An arginine set among aromatic and methionine side chains marks the site that a nanobody (VHH) is modelled to occupy on a DUF1934 domain-containing protein from Planococcaceae. All structures and binding effects described here are computed, not measured.

Target sequence: MTEQAGIPIQLKIVSTFKHPGTKMTQEYHRATGTMHYRDEKRYLRFEEVTEEVTQTLVKFEGSGGFIRRRGVADMRLEFELGKQTKGHYKMHGHTMPLEVYTNRIIHSVGHDRIEYALFQDKQKMGDYTIDYYYTEGN

Starting binder sequence: QVQLVESGGGLVRTGGSLRLSCAASGSLSGLYIVKWYRQAPGLQREWIATIVSGGRPEYASSVEGRFTGSRENEETVYLYLNNLEPEDTAVYYCEVYDVMSDRGYWGQGTQVTVSS

Predicted starting complex, target first:
């Protein structure tokens, strides 16, 4: 075994969506996955089953990181606290660039939160919060 | 939960026009991908159009130049069908995919019948 396996985790994922002119909504998901440490970087890797298997990798590094999701649509969002960064989504040959503005990042034991806004062509698409709650073990 | 209702189908003569609607029970504000499909009797369902937020619409070659999709407000997406031919007779469906929630929603379809 030349590559270290990650730490098994159980995840509760809480997504909060606030689109312009609409009520805030929340979604809750449970998943199993792994957590990896590499130098000053930390990764969460997990799968969710909705209509299809969606694979997610989250990276935390310093005051930033990324979320990469591969499923019905592929999505990548880059984060840097207090800055505008890049993102995109892709579905069936259509790649749409996004702009990401990160308002807040919180890291504590068993909990990571990212609060951010997304823009497309300078138009605000919404405000989002993603919470990852995790415990070690299967 | 978003529910979708297609409407605007009907009987029309060759060369005629129709406007199909795909109405959501809630707002479609945000990152949504709208696709239109149709299914003629005895055939497989056919993709015909993709309308994305802020992106250029894409059409199947069989309908390009005749059909136009648009998103005119936060609740409804339209598909304008022009210069209809008998071969366009089908049930037309919309699908709305919400990118951020990773969820797809389907309507029940609306019948389009083109007579000679």
């Amino acid at each position: 075994m030349t590559e270290q396996a990650g730490i098994p985790i159980q995840l509760k994922i809480v997504s909060t969506f606030k689109h312009p002119g609409t009520k805030m909504t929340q979604e809750y998901h449970r998943a199993t996955g792994t957590m990896h440490y590499r130098d000053e970087k930390r990764y969460l890797r997990f799968e969710e089953v909705t209509e299809e298997v969606t694979q997610t990798l989250v990276k935390f590094e310093g005051s930033g990181g990324f979320i990469r999701r591969r499923g019905v649509a592929d999505m990548r969002l880059e984060f840097e606290l207090g800055k505008q960064t890049k993102g995109h989504y892709k579905m069936h040959g259509h790649t749409m660039p996004l702009e990401v503005y990160t308002n807040r990042i919180i890291h504590s034991v068993g909990h990571d939160r990212i609060e951010y806004a997304l823009f497309q062509d300078k138009q605000k698409m919404g405000d989002y919060t993603i919470d990852y709650y995790y415990t070690e073990g299967n | 939960q978003v529910q979708l209702v297609e409407s605007g189908g009907g009987l029309v003569r060759t060369g005629g026009s129709l406007r199909l609607s795909c109405a959501a029970s809630g707002s479609l504000s945000g990152l949504y991908i709208v696709k239109w499909y149709r299914q003629a009797p005895g055939l497989q369902r056919e993709w015909i159009a993709t309308i994305v937020s802020g992106g250029r619409p894409e059409y199947a070659s069989s309908v390009e130049g005749r059909f136009t999709g648009s998103r005119e407000n936060e609740e409804t997406v339209y598909l304008y069908l022009n210069n209809l031919e008998p071969e366009d007779t089908a049930v037309y469906y919309c699908e709305v995919y919400d990118v951020m929630s990773d969820r797809g929603y389907w309507g029940q379809g609306t019948q389009v019948t083109v007579s000679s």

Numbering is sequential along each chain and follows no antibody scheme. The arginine, target R69, lies on a surface made mostly of strands, along with F17, Y89, M91 and M96. From the binder's CDR3, the backbones of V99 and M100 hydrogen-bond to it, while the M100 side chain rests against target F17, Y116, L118 and Y128. CDR1 and CDR2 supply the other contacts. Each trial makes replacements in the template, the best design so far, which is initially the starting binder.

Trial 1 makes the replacements G30→T/D102→G. Binder G30, in CDR1, only grazes target H19 and M125, whereas D102, in CDR3, hydrogen-bonds to target T54 and lies against R69. Predicted affinity is severely compromised, and the template stands. The variant has no reliable pose. Losing the carboxylate beside the arginine may be costly, as may restricting a flexible glycine position, but the two effects cannot be separated.

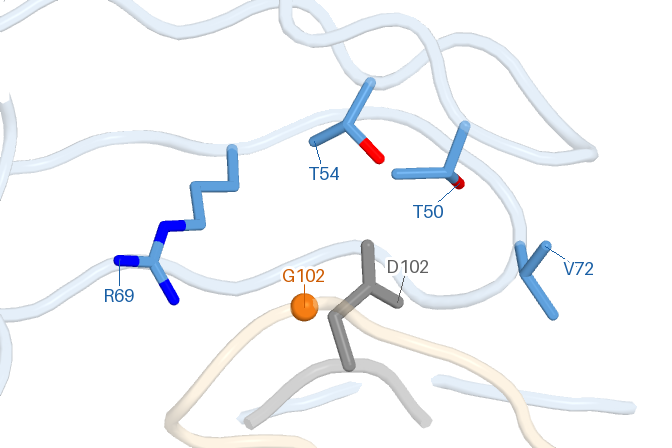
D102→G is shown with the old side chain in gray, the new residue in orange, and target T54, R69 and V72 in blue. Throughout, dashed lines are the polar contacts of just the one model drawn; the text goes by what most predictions agree on, which may be fewer bonds.

Trial 2 tests G54→S in CDR2, where the glycine lightly touches target Q120 and D121. With this replacement, computed binding comes out far weaker than for the template. The serine variant cannot be placed with confidence and is dropped. The faint original contacts do not explain the loss, although the loop may need a backbone conformation that favors glycine.

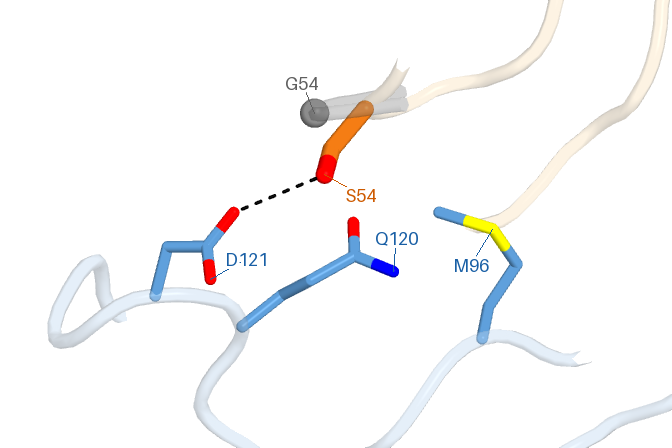
G54→S is shown with target M96, Q120 and D121.

Trial 3 introduces G104→N at a CDR3 position that brushes target E51. In this variant, the bond with the target is predicted to be about as strong as in the template, which is retained. The asparagine also just brushes E51, suggesting a peripheral position with room for a small polar side chain.

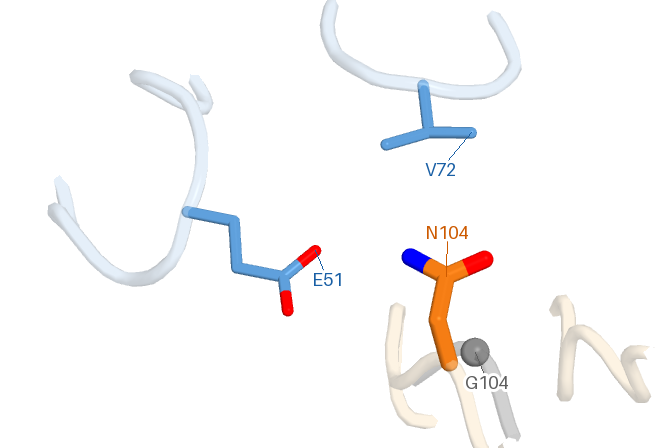
G104→N appears beside target E51 and V72.

Trial 4 combines S29→R/V99→Q. Binder S29, in CDR1, hydrogen-bonds through its backbone to target H19 and also bonds to the backbone of P20. Binder V99 rests on target Y89 while its backbone engages R69. Modelled affinity falls sharply, and neither replacement is kept. No dependable pose emerges. A long arginine may disturb the loop contacts, or a polar glutamine may suit the aromatic ring poorly.

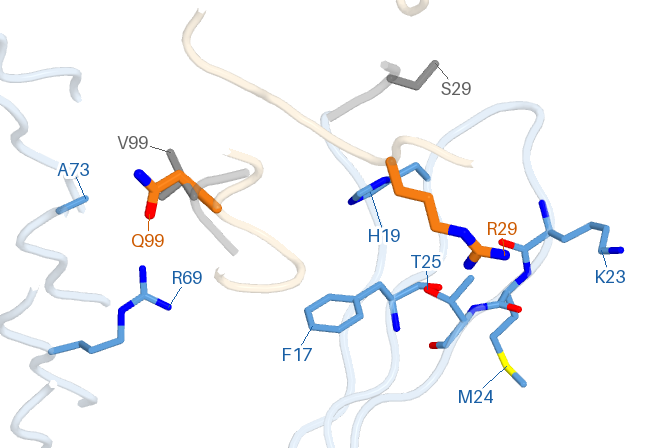
S29→R/V99→Q is laid onto the template's pose, with target F17, H19, R69 and A73.

Trial 5 pairs R56→K/V99→F. Binder R56, in CDR2, has no persistent target contact, while V99 meets target R69 and Y89. With this pair, predicted binding comes out much weaker than for the template, which stays. The pose is uncertain. Lysine preserves the charge, so the bulky phenylalanine is the likelier cause, though this trial alone cannot establish that.

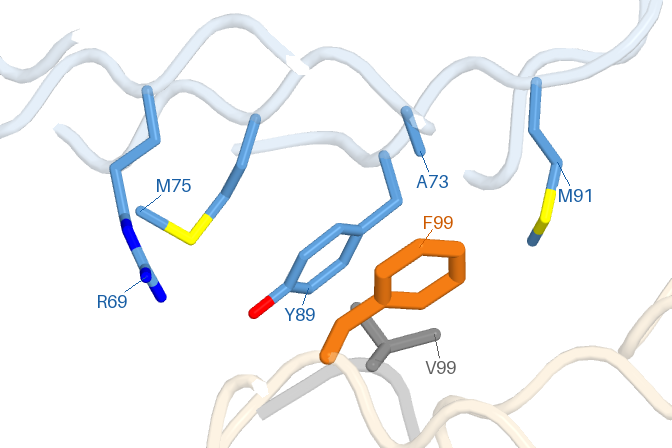
V99→F is shown among target R69, A73, M75, Y89 and M91.

Trial 6 applies V99→F alone, at the same contact with target R69 and Y89. In this variant, the computed association is far weaker than in the template, and it is discarded. Again the binder finds no convincing pose. Phenylalanine is thus sufficient for a large loss, plausibly because the space beside Y89 fits a compact side chain better than a ring.

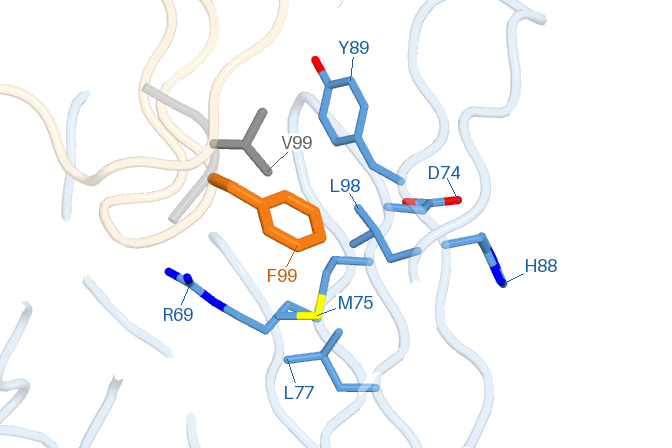
V99→F is shown with target R69, M75, Y89 and L98.

Trial 7 makes L31→F in CDR1, where leucine nestles against target Y89, L98 and M125. Predicted affinity is compromised, so leucine stays. The new contacts cannot be reliably assigned. Since phenylalanine is also hydrophobic, its larger, flatter shape is the probable difficulty.

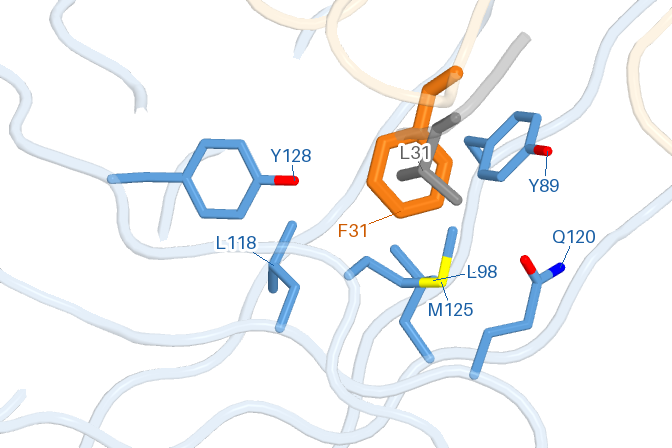
L31→F appears among target Y89, L98, L118 and M125.

Trial 8 places L31→N against that same target patch of Y89, L98 and M125. With asparagine, modelled binding comes out far weaker than for the template, which is unchanged. There is no trustworthy pose. Asparagine is close to leucine in size, but its amide is costly to bury. Together with trial 7, this suggests that both nonpolar character and shape matter here.

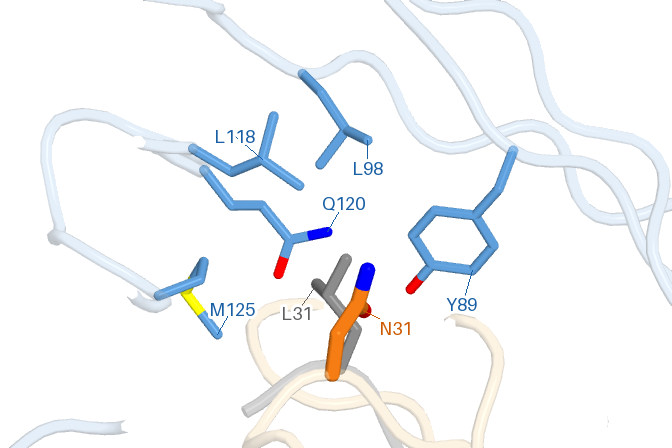
L31→N is laid onto the template's pose beside target Y89, L98 and M125.

Trial 9 tests E58→Q in CDR2, where glutamate lies against target H94 and hydrogen-bonds to it. In this variant, the bond with the target is predicted to be weaker than in the template, and glutamate is kept. Glutamine scarcely reaches H94. Binder S29 also loses its hydrogen bond to target P20, and binder I33 and K35 lose their packing on target Y89 and M91, respectively. The carboxylate may hold the histidine better than a neutral amide does, helping to seat the binder.

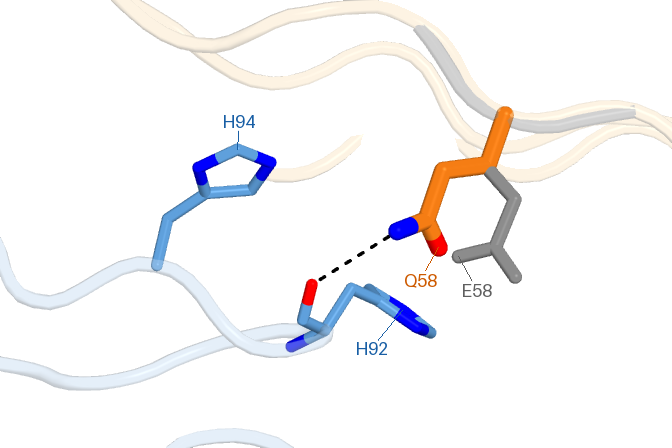
E58→Q is shown near target H92 and H94, with the template laid onto the variant's pose.

Trial 10 introduces L31→T/V99→T. Both original residues contact target Y89, with the leucine also meeting L98 and M125 and the valine backbone bonding to R69. Computed affinity is greatly reduced, and the pair is set aside. No pose is well defined. Each threonine brings a hydroxyl to a largely nonpolar contact, a likely penalty, but their separate contributions are unknown.

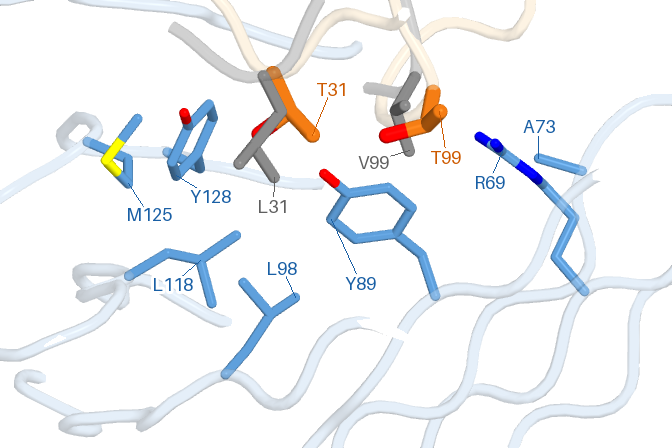
L31→T/V99→T is laid onto the template's pose, with target R69, Y89, L98 and M125.

Trial 11 makes S101→R/G104→S in CDR3. Binder S101 rests on target F17, and binder G104 grazes target E51. With these replacements, predicted binding comes out stronger than for the template, and the variant becomes the new template. R101 keeps the contact with target F17, hydrogen-bonds to T25 and forms a salt bridge with E27, while binder S104 still only grazes E51. Binder Y97 and D102 gain hydrogen bonds to the backbones of target A73 and V72, respectively. Arginine plausibly suits this spot because its long chain can lie along a ring while its charged tip reaches an acid, although neither replacement is tested alone.

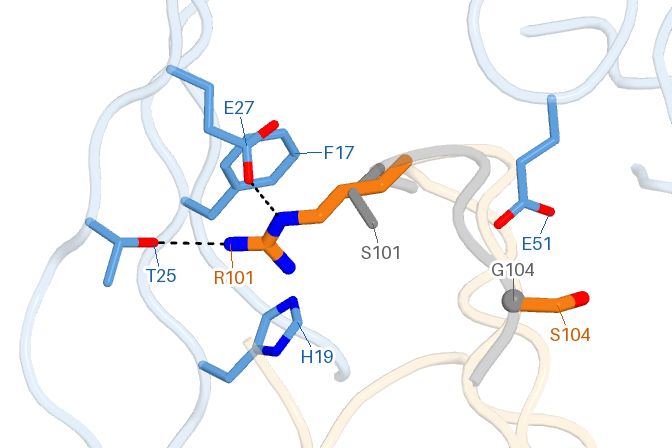
S101→R/G104→S is shown with target F17, T25, E27 and E51.

Trial 12 applies V99→F to the new template, where valine still meets target R69 and Y89. In this variant, the modelled association is far weaker than in the template, so valine remains. F99 preserves both contacts and adds target A73. Elsewhere, binder S29 and D102 lose their hydrogen bonds to target P20 and V72, respectively, and binder Y32 no longer rests on target H19. The ring appears to fit only at the expense of other parts of the interface.

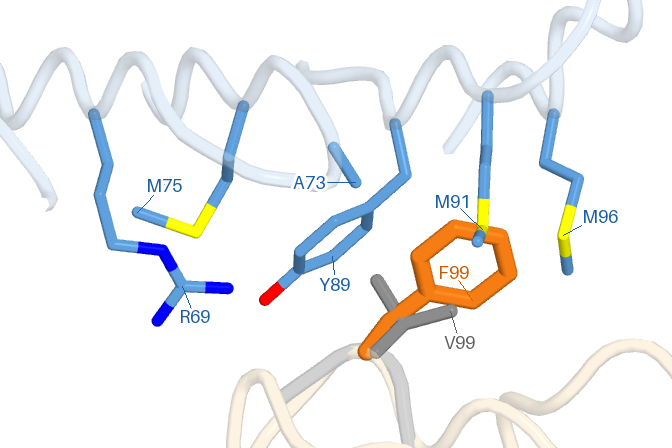
V99→F appears with target R69, A73, Y89 and M96.

Trial 13 combines Y97→F/R101→N in CDR3. Binder Y97 sits against target V72, A73 and M91 and hydrogen-bonds to the A73 backbone, while binder R101 engages target F17, T25 and E27. Predicted affinity is severely compromised, and the template holds. F97 keeps the packing but, lacking a hydroxyl, loses the hydrogen bond. N101 only skims target F17, E27 and R69, and binder D102 stops packing against R69. The lost polar interactions probably matter, but the effect cannot be assigned to either replacement.

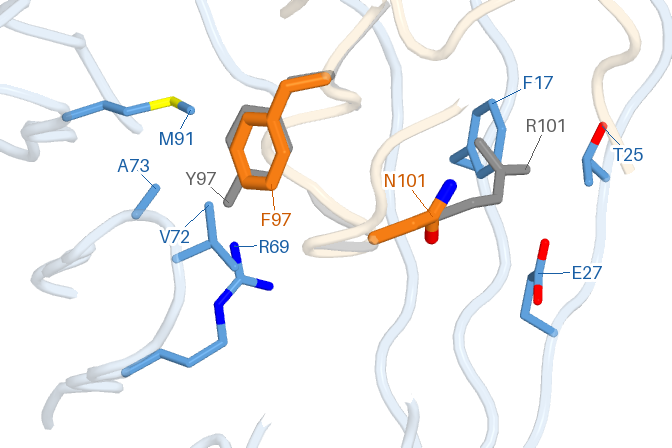
Y97→F/R101→N is shown with target F17, T25, E27, V72, A73 and M91.

Trial 14 pairs I33→V/V99→F. Binder I33, in CDR1, lies against target M91, and binder V99 contacts target R69 and Y89. With this pair, computed binding comes out far weaker than for the template, and neither replacement is carried forward. V33 has no lasting target contact, while F99 adds target A73, M91 and M96. Binder Y32 and M100 lose their packing on target H19 and Y116, respectively, and binder Y97 loses its hydrogen bond to A73. Shortening residue 33 evidently does not offset the ring's bulk.

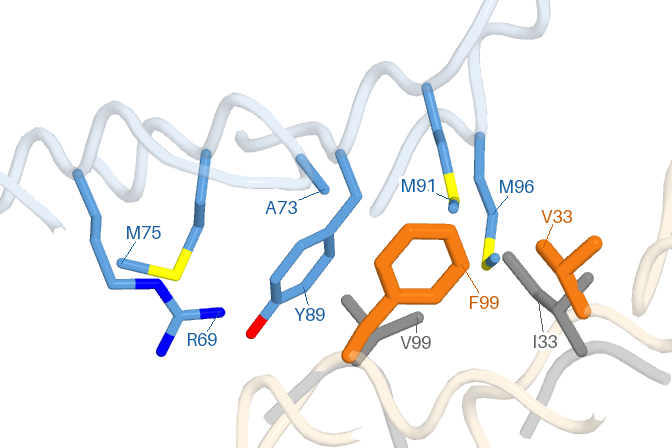
I33→V/V99→F is shown among target R69, A73, Y89, M91 and M96.

Trial 15 tests V52→F in CDR2, where the template's valine makes only marginal contact with target M96. In this variant, the bond with the target is predicted to be stronger than in the template, and the replacement is adopted. F52 lies against both target H94 and M96, and binder S53 gains backbone and side-chain hydrogen bonds to target Y89. The ring seems to fill space that valine leaves open, settling CDR2 onto the surface.

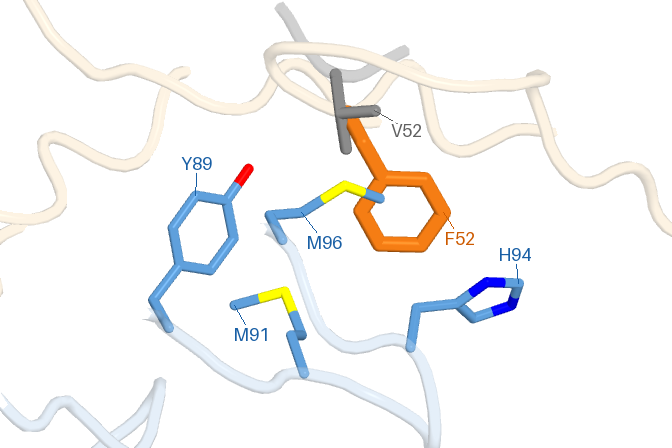
V52→F appears with target Y89, M91, H94 and M96.

The best design overall carries V52→F/S101→R/G104→S. It is predicted to bind far more strongly than the starting binder, and its interface is modelled with confidence.

Final binder sequence: QVQLVESGGGLVRTGGSLRLSCAASGSLSGLYIVKWYRQAPGLQREWIATIFSGGRPEYASSVEGRFTGSRENEETVYLYLNNLEPEDTAVYYCEVYDVMRDRSYWGQGTQVTVSS

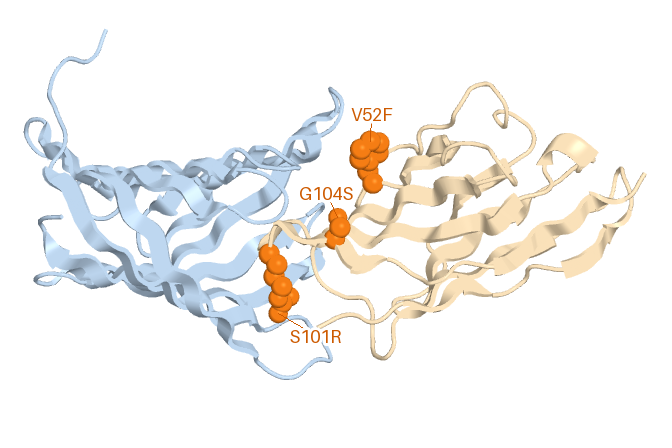
The whole final complex shows the target in pale blue and the binder in pale orange, with side chains that differ from the start as orange spheres.

Against this target, the predictions favor a CDR3 whose backbone at positions 99 and 100 hydrogen-bonds to target R69. Its preferred side chains are a compact valine at 99 against target Y89 and a long cation at 101 reaching F17, T25 and E27. The best design also retains Y97 and D102 for packing and hydrogen bonds, although these, like 101, are varied only in pairs. Binder M100, in the aromatic cluster, and R103, paired with target E27, are never varied. Outside CDR3, the predictions favor leucine at 31 against target L98 and M125, and an aromatic ring at 52 against H94 and M96, with binder S53 bonding to Y89. Position 104 tolerates small polar residues.

The predictions disfavor phenylalanine at 99 or 31, asparagine at 31, serine in place of G54 and a neutral amide in place of E58. Polar residues at 99 are also suspect, though tested only in combination. Added bulk appears useful where it fills a loose contact and preserves the surrounding hydrogen bonds.